The surface this binder covers runs from a helix, across a few strands, to the neighboring loops of our target, a putative bacterial gamma-glutamylcyclotransferase. A 71-residue minibinder lays two helices over it.

The target: MRLFFFGTLQDADLFALVIGRPMAALATQPAALLGRQARKVKGESYPILVPHPDGRVDGVLVEGFTADELDRMQFFESDDYALQPVTVALADGRQEEARIYASTGALEDSGEAWHLEAWQATEKPRTLMHHEAYMSLYGKMSSAEAALRWPEVKAQADRRYAEARAERHFAERRRPR

The starting binder: MIEGLTEKEVAREIRKYKKRLHNLLIKEIAGENSPDLQAEIKQTERIKEALMDKYKELRKERKAKEKEEER

Modelled complex:
């Protein structure tokens, strides 16, 4: 089974957190999905794909997942995304069948384009704290049970993030260039 | 049957078919590769996609109605 990653799971640190092993341990290659564009979800830092006739989304094609890793991904993606079959273009121009986590339709397009590098530069540290807390529930409860606890888990992670950010700003002021 | 479902019922059916597809893909990863399994995967995906299309349609209709009522 081949999965195409167009969003935050292209990030090696988030990938390892969610999957349970580094991306380098799986077979990977660059690929592109045509006819789509990545857009920020309204009010969120992560993307959905929308139809766009002239659009192109670069990403990573990954294979060699175990059953447990597919379980971890389903836990991570929750009810807002579903696996959808797609055809991706490889660097050499060949086409390959794959699956993406597509929006089920529950998520709203913000109208803004989503870019991996912008997310990595701004949102990644906060996102890692959220998903470290969330993925700590994997194997302890169902995704439905985790969803009920998520508001408190996220709020606790946000408090830790705010504290870490304040400490960094203080340290930067004490250590002039 | 899909045409008679409400937005909430379609969402519930999507979750049901996601779980069904997940279980089928687990069998494939475990080494099962029969034509019957592949046909079941494809049929499950086809139904799920139809449900997702219906869900998007119903949400678009509801949001358009809400927007008109705000005027």
């Amino acid at each position: 089974m081949r999965l195409f990653f167009f969003g935050t799971l292209q990030d090696a640190d988030l990938f390892a957190l969610v999957i349970g092993r580094p991306m380098a341990a799986l077979a990977t290659q660059p690929a592109a999905l045509l006819g789509r564009q990545a857009r920020k979800v309204k009010g969120e830092s992560y993307p959905i794909l929308v139809p766009h006739p002239d659009g192109r989304v670069d990403g990573v094609l990954v294979e060699g997942f175990t059953a447990d890793e597919l379980d971890r991904m389903q836990f991570f993606e929750s009810d807002d995304y579903a696996l959808q079959p797609v055809t991706v273009a490889l660097a050499d121009g060949r086409q390959e069948e794959a699956r993406i986590y597509a929006s089920t339709g529950a998520l709203e397009d913000s109208g803004e384009a989503w870019h991996l590098e912008a997310w990595q530069a701004t949102e990644k540290p906060r996102t890692l704290m959220h998903h470290e807390a969330y993925m700590s529930l994997y194997g302890k409860m169902s995704s439905a049970e985790a969803a009920l606890r998520w508001p408190e888990v996220k709020a606790q992670a946000d408090r830790r993030y705010a504290e870490a950010r304040a400490e960094r700003h203080f340290a930067e002021r004490r250590r002039p260039r | 049957m899909i045409e008679g479902l409400t937005e909430k019922e379609v969402a519930r059916e999507i979750r049901k078919y996601k779980k069904r597809l997940h279980n089928l893909l687990i069998k494939e990863i475990a080494g099962e590769n029969s034509p019957d399994l592949q046909a079941e995967i494809k049929q499950t995906e086809r139904i799920k996609e139809a449900l997702m299309d219906k869900y998007k349609e119903l949400r678009k209709e509801r949001k358009a109605k809400e927007k008109e009522e705000e005027r």

Every structure here is computed, so every effect on binding is a prediction, not a measurement. Each mutant changes the template, the best binder so far.

## K18R and M52V

First, K18R with M52V, and the predicted consequence for complex formation: no real difference. In the binder's first helix, K18 hydrogen-bonds to the backbone of target S78 and Y81. Arginine exchanges that for a salt bridge with target D79, perhaps an even trade. In the second helix, valine still meets target T104. We keep the template.

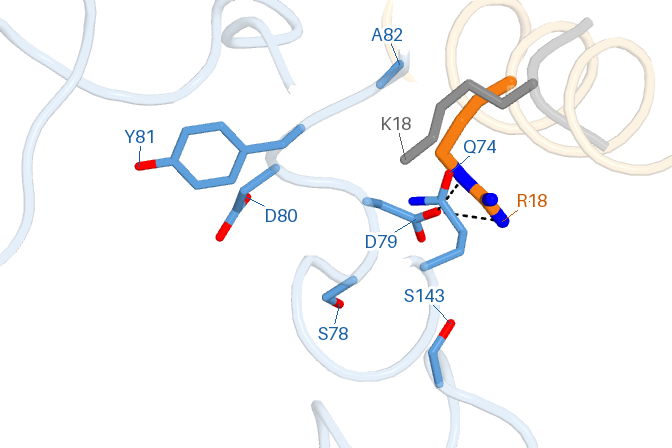
K18R near target S78, D79 and Y81, with the old side chain gray, the new orange and the target blue. In every panel, a dashed line is a polar contact in that particular model; the text follows the consensus of the predictions, so the two can differ.

## L21Q and K48Y

If you make L21Q and K48Y, predicted binding goes down sharply. Binder Q21 gains a hydrogen bond to the backbone of target L83, while position 48 loses its own. Bonds from binder H22 to target Q74 and binder E49 to target Q84 also disappear.

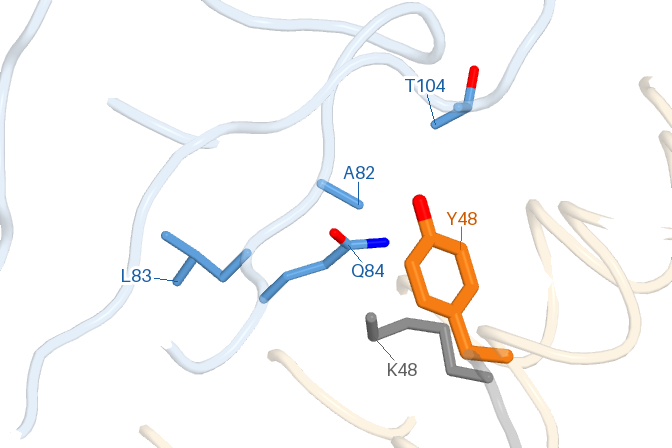
K48Y beside target A82, L83 and Q84.

## I29F and E49L

Versus the template, the I29F/E49L mutant is predicted to be much the weaker binder. Originally, binder I29 rests against target T66, A67 and L70, and binder E49 bonds to target Q84. Leucine cannot make that bond, but the mutant has no reliable placement to inspect.

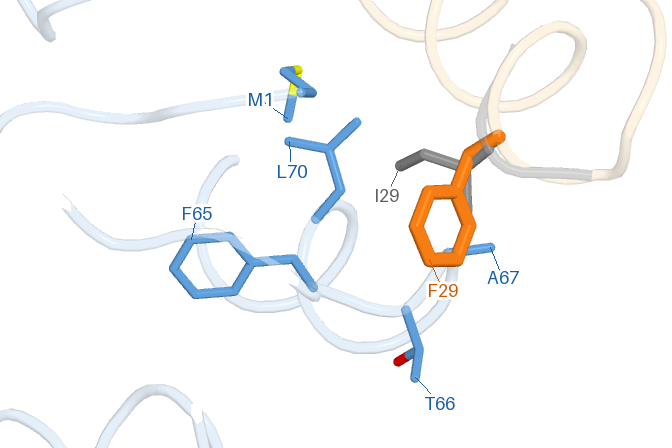
I29F, overlaid on the template's pose, near target T66, A67 and L70.

## L25I and R59M

The L25I and R59M changes severely compromise predicted affinity. Isoleucine still touches target M1 and adds target R99. Methionine loses arginine's hydrogen bond to the backbone of target G105, plausibly loosening the hold on that loop, though either change could be responsible.

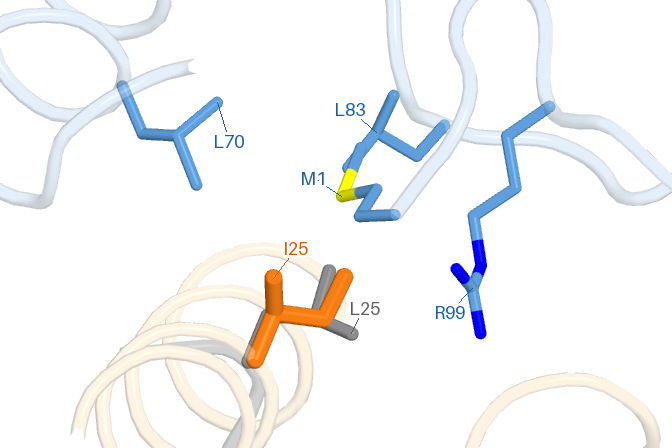
L25I near target M1 and R99.

## H22W and M52L

Now H22W with M52L, and the computed consequence: a large loss. Binder H22 sits against the target helix, hydrogen-bonding to its D71 and Q74, while binder M52 touches target T104. Tryptophan may be too bulky, but the modeled complex is too uncertain to say.

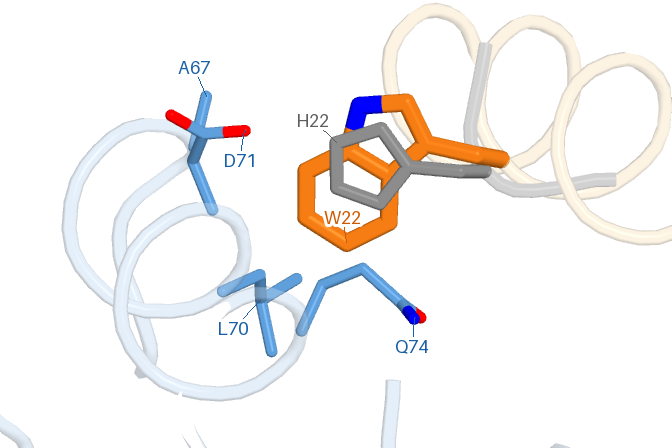
H22W beside target L70, D71 and Q74.

## H22Q and E45A

Make H22Q and E45A, and expected binding falls steeply. Alanine cannot keep binder E45's salt bridge with target R99, and glutamine lacks histidine's flat ring. Either could matter, since no dependable arrangement emerges.

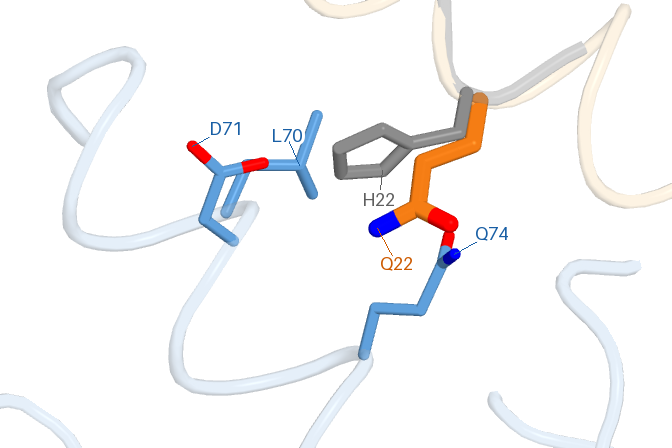
H22Q, overlaid on the template's pose, near target L70, D71 and Q74.

## E49K and R59D

Against the template, E49K/R59D is predicted to be the weaker binder. Both charge reversals remove a hydrogen bond from the second helix: position 49's to target Q84, and position 59's to target G105. Aspartate is short and cannot donate to a backbone carbonyl as arginine can.

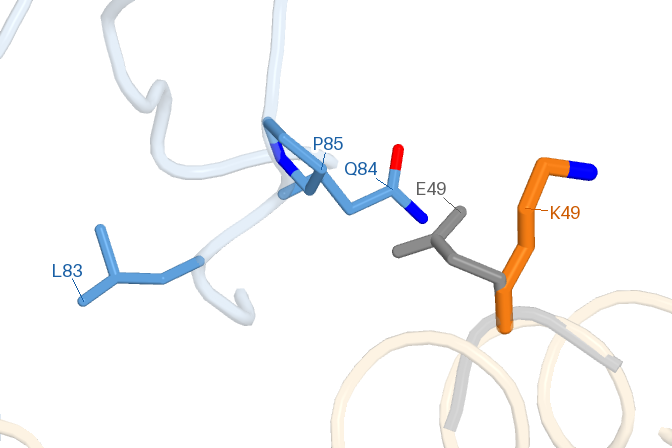
E49K beside target Q84.

## E13M and K48L

The E13M and K48L changes boost predicted affinity. Position 13 has no lasting target contact before or after. Leucine at 48 gives up lysine's bond to the backbone of target L83 and only grazes that strand, while binder E49 loses its bond to target Q84. The contacts don't explain the gain. Both changes enter the template.

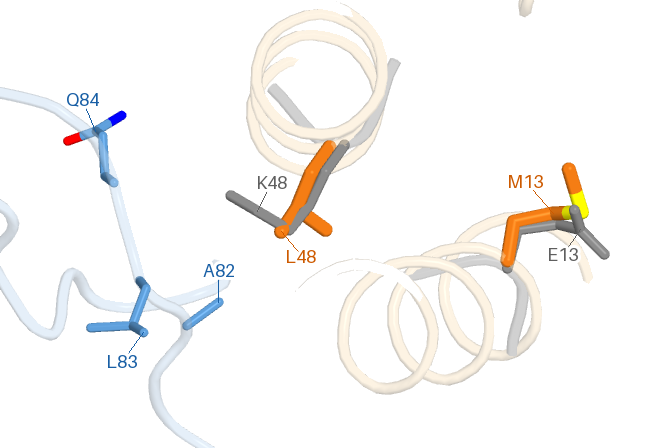
K48L and E13M, with target A82, L83 and Q84.

## I26Q and E49D

Next, I26Q with E49D, and the modeled consequence: a large loss. Binder I26 lies on target A67 and L70, whereas binder E49 now hardly reaches target Q84. A polar amide may suit that nonpolar patch poorly, although the mutant cannot be placed with confidence.

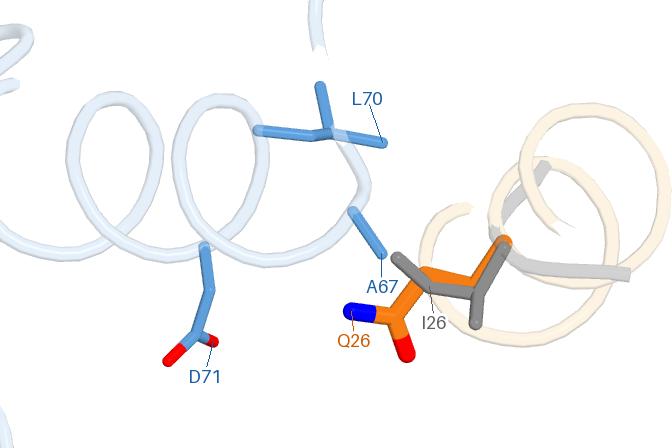
I26Q, overlaid on the template's pose, near target A67 and L70.

## H22T and L25Y

If you make H22T and L25Y, predicted binding drops a long way. Tyrosine adds a hydrogen bond to target R99. Threonine keeps target Q74 but lets go of target L70 and D71, and binder I26 loses its packing too. That retreat from the target helix may outweigh the new bond.

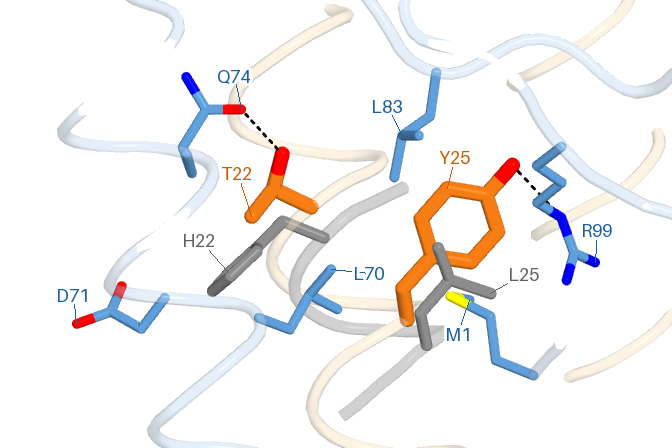
L25Y and H22T among target L70, D71, Q74 and R99.

## I29F and E45W

Versus the template, I29F/E45W is expected to bind far more weakly. Phenylalanine keeps isoleucine's partners and adds target F65. Tryptophan spreads over target L83, Q84 and P85 but forfeits the salt bridge to target R99. The lost charge, the extra bulk, or both may be responsible.

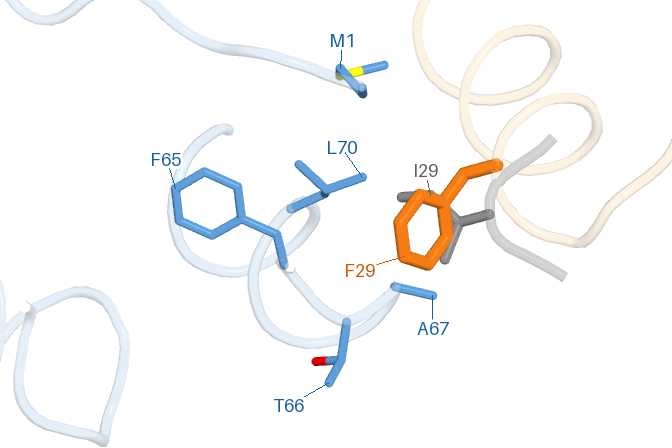
I29F against target F65, T66, A67 and L70.

## I26V and E49G

The I26V and E49G changes raise computed affinity. The smaller valine keeps target A67 and releases target L70. With glycine at 49, binder E45 gains a backbone hydrogen bond to target Q84, and binder M52 reaches target Q84 and A102, although binder H22 loses its bond to target D71. Removing a side chain may let the second helix settle closer, but neither change is tested alone. We carry both forward.

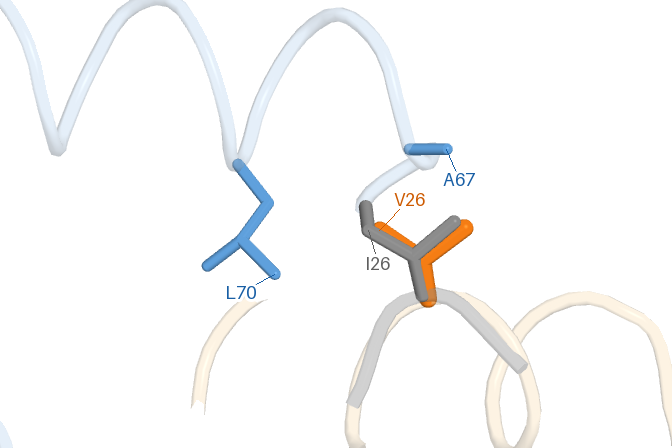
I26V beside target A67 and L70.

## Y55T and K63N

Take Y55T with K63N, and the predicted consequence: essentially no difference. Threonine shifts from target G105 and A106 to target T104 and G105, and asparagine drops the salt bridge to target E108. A new bridge between binder E28 and target R99 may compensate. The template stands.

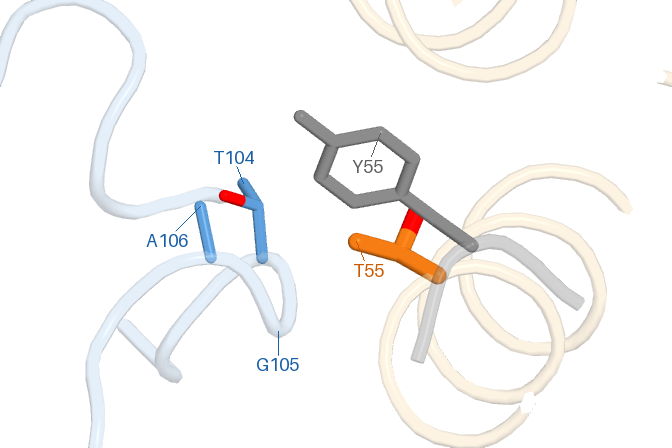
Y55T beside target T104, G105 and A106.

## R15T and H22F

Make R15T and H22F, and modeled binding stays about where it was, as does the template. Threonine largely withdraws from target D79. Phenylalanine covers target L70 and D71, like histidine, and adds target Q74. In this template, a ring at 22 apparently serves without hydrogen bonds.

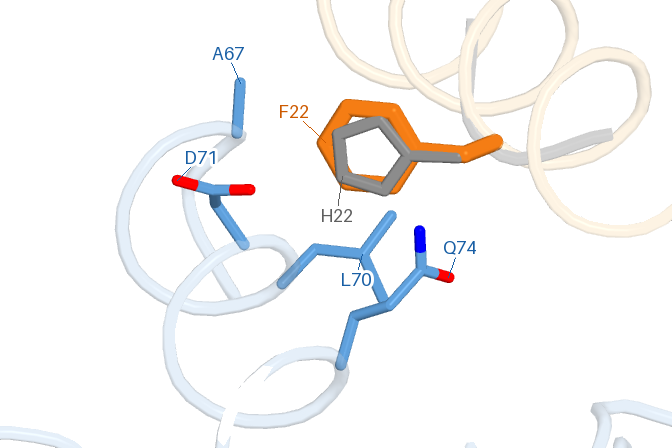
H22F against target L70, D71 and Q74.

## E9Q and Y55F

Compared with the template, E9Q/Y55F is predicted to be about as good. Position 9 stays off the target, and phenylalanine rests on target G105 and A106 as tyrosine does, suggesting the hydroxyl is dispensable. Neither change is kept.

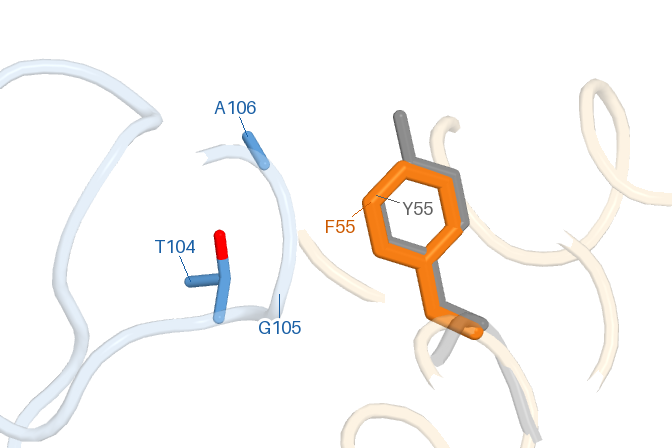
Y55F beside target G105 and A106.

## E40S and E70K

The E40S and E70K changes spare predicted affinity. Both lie in the binder's second helix and make no sustained target contact before or after, which probably explains it. The template remains.

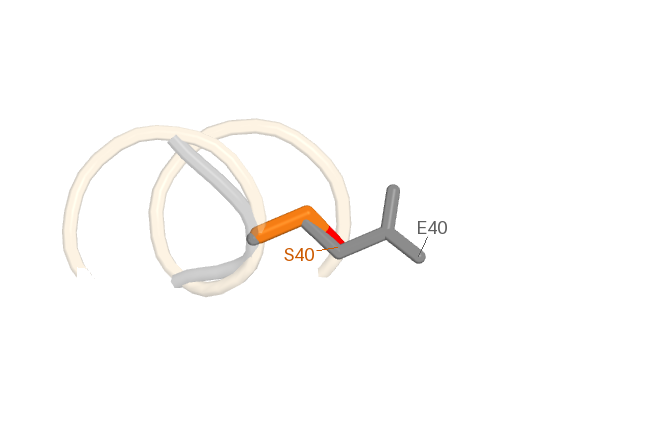
E40S, with no target residue close enough to draw.

## I29L and L48E

Here is I29L with L48E, and the expected consequence: a loss. Leucine at 29 trades target T66 for target M1, and glutamate at 48 turns a glancing contact into a hydrogen bond with target Q84. That bond may not repay the cost of stripping water from a charge, or leucine may fit less well.

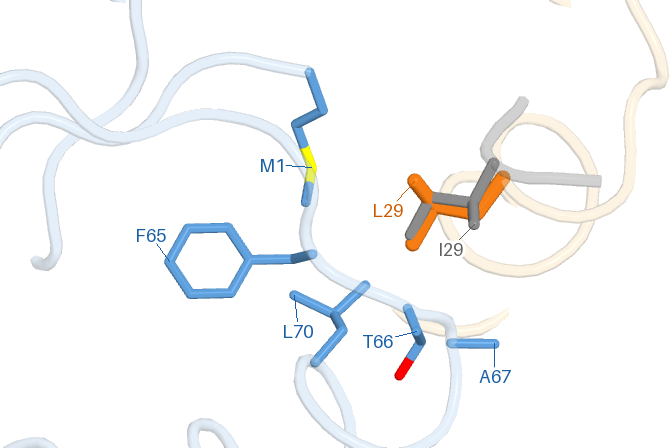
I29L among target M1, T66, A67 and L70.

## E28D and I41F

If you make E28D and I41F, predicted binding goes down heavily. Both original side chains just brush target M1 and R99. Aspartate falls out of reach, phenylalanine presses against both, and binder I29 loses target T66. The ring may be wedging the surfaces apart.

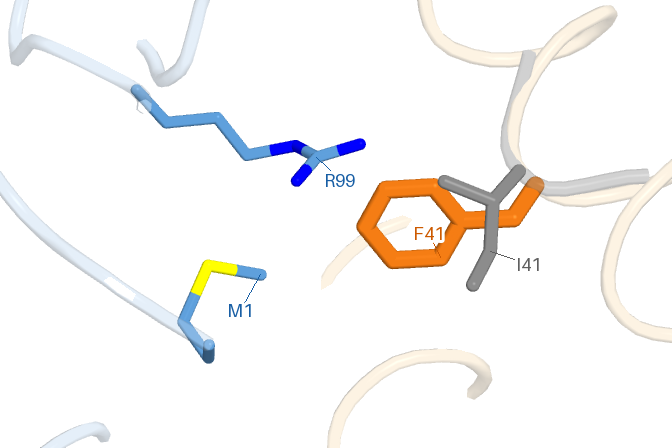
I41F beside target M1 and R99.

## What this target wants

The best design carries E13M, I26V, K48L and E49G. It is predicted to bind far better than the start, with a confidently modeled interface.

Its sequence: MIEGLTEKEVARMIRKYKKRLHNLLVKEIAGENSPDLQAEIKQTERILGALMDKYKELRKERKAKEKEEER

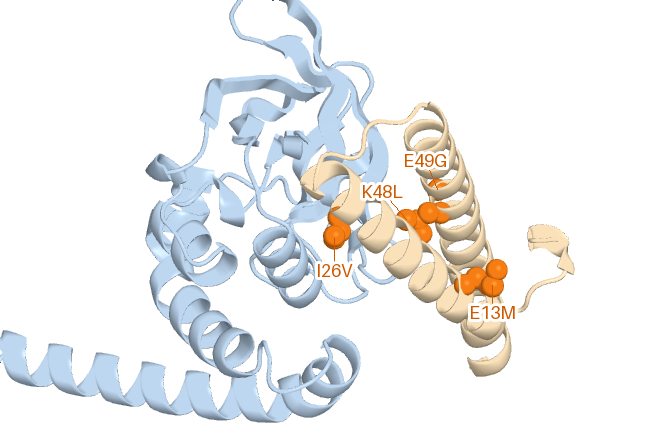
The final complex, target pale blue and binder pale orange, with changed side chains as orange spheres.

On the binder's first helix, the predictions favor a positive side chain at 18 for target S78, D79 and Y81, and a modest ring at 22 against target L70 and D71. They favor aliphatic residues at 25, 26 and 29, covering the patch around target M1, A67 and L70.

On the second helix, they favor glutamate at 45 facing target R99, leucine at 48, glycine at 49, and methionine at 52 lying across the strands. Binder K56 and R59 donate hydrogen bonds to the backbone of target S103 and G105, while binder positions 55 and 63 look more forgiving.

Since the changes come in pairs, the warnings are inferences. The predictions favor keeping aromatic bulk out of 25, 29 and 41, avoiding a polar residue at 26, and preserving the charges at 45 and 59. On this surface, an added contact does not by itself mean better predicted binding.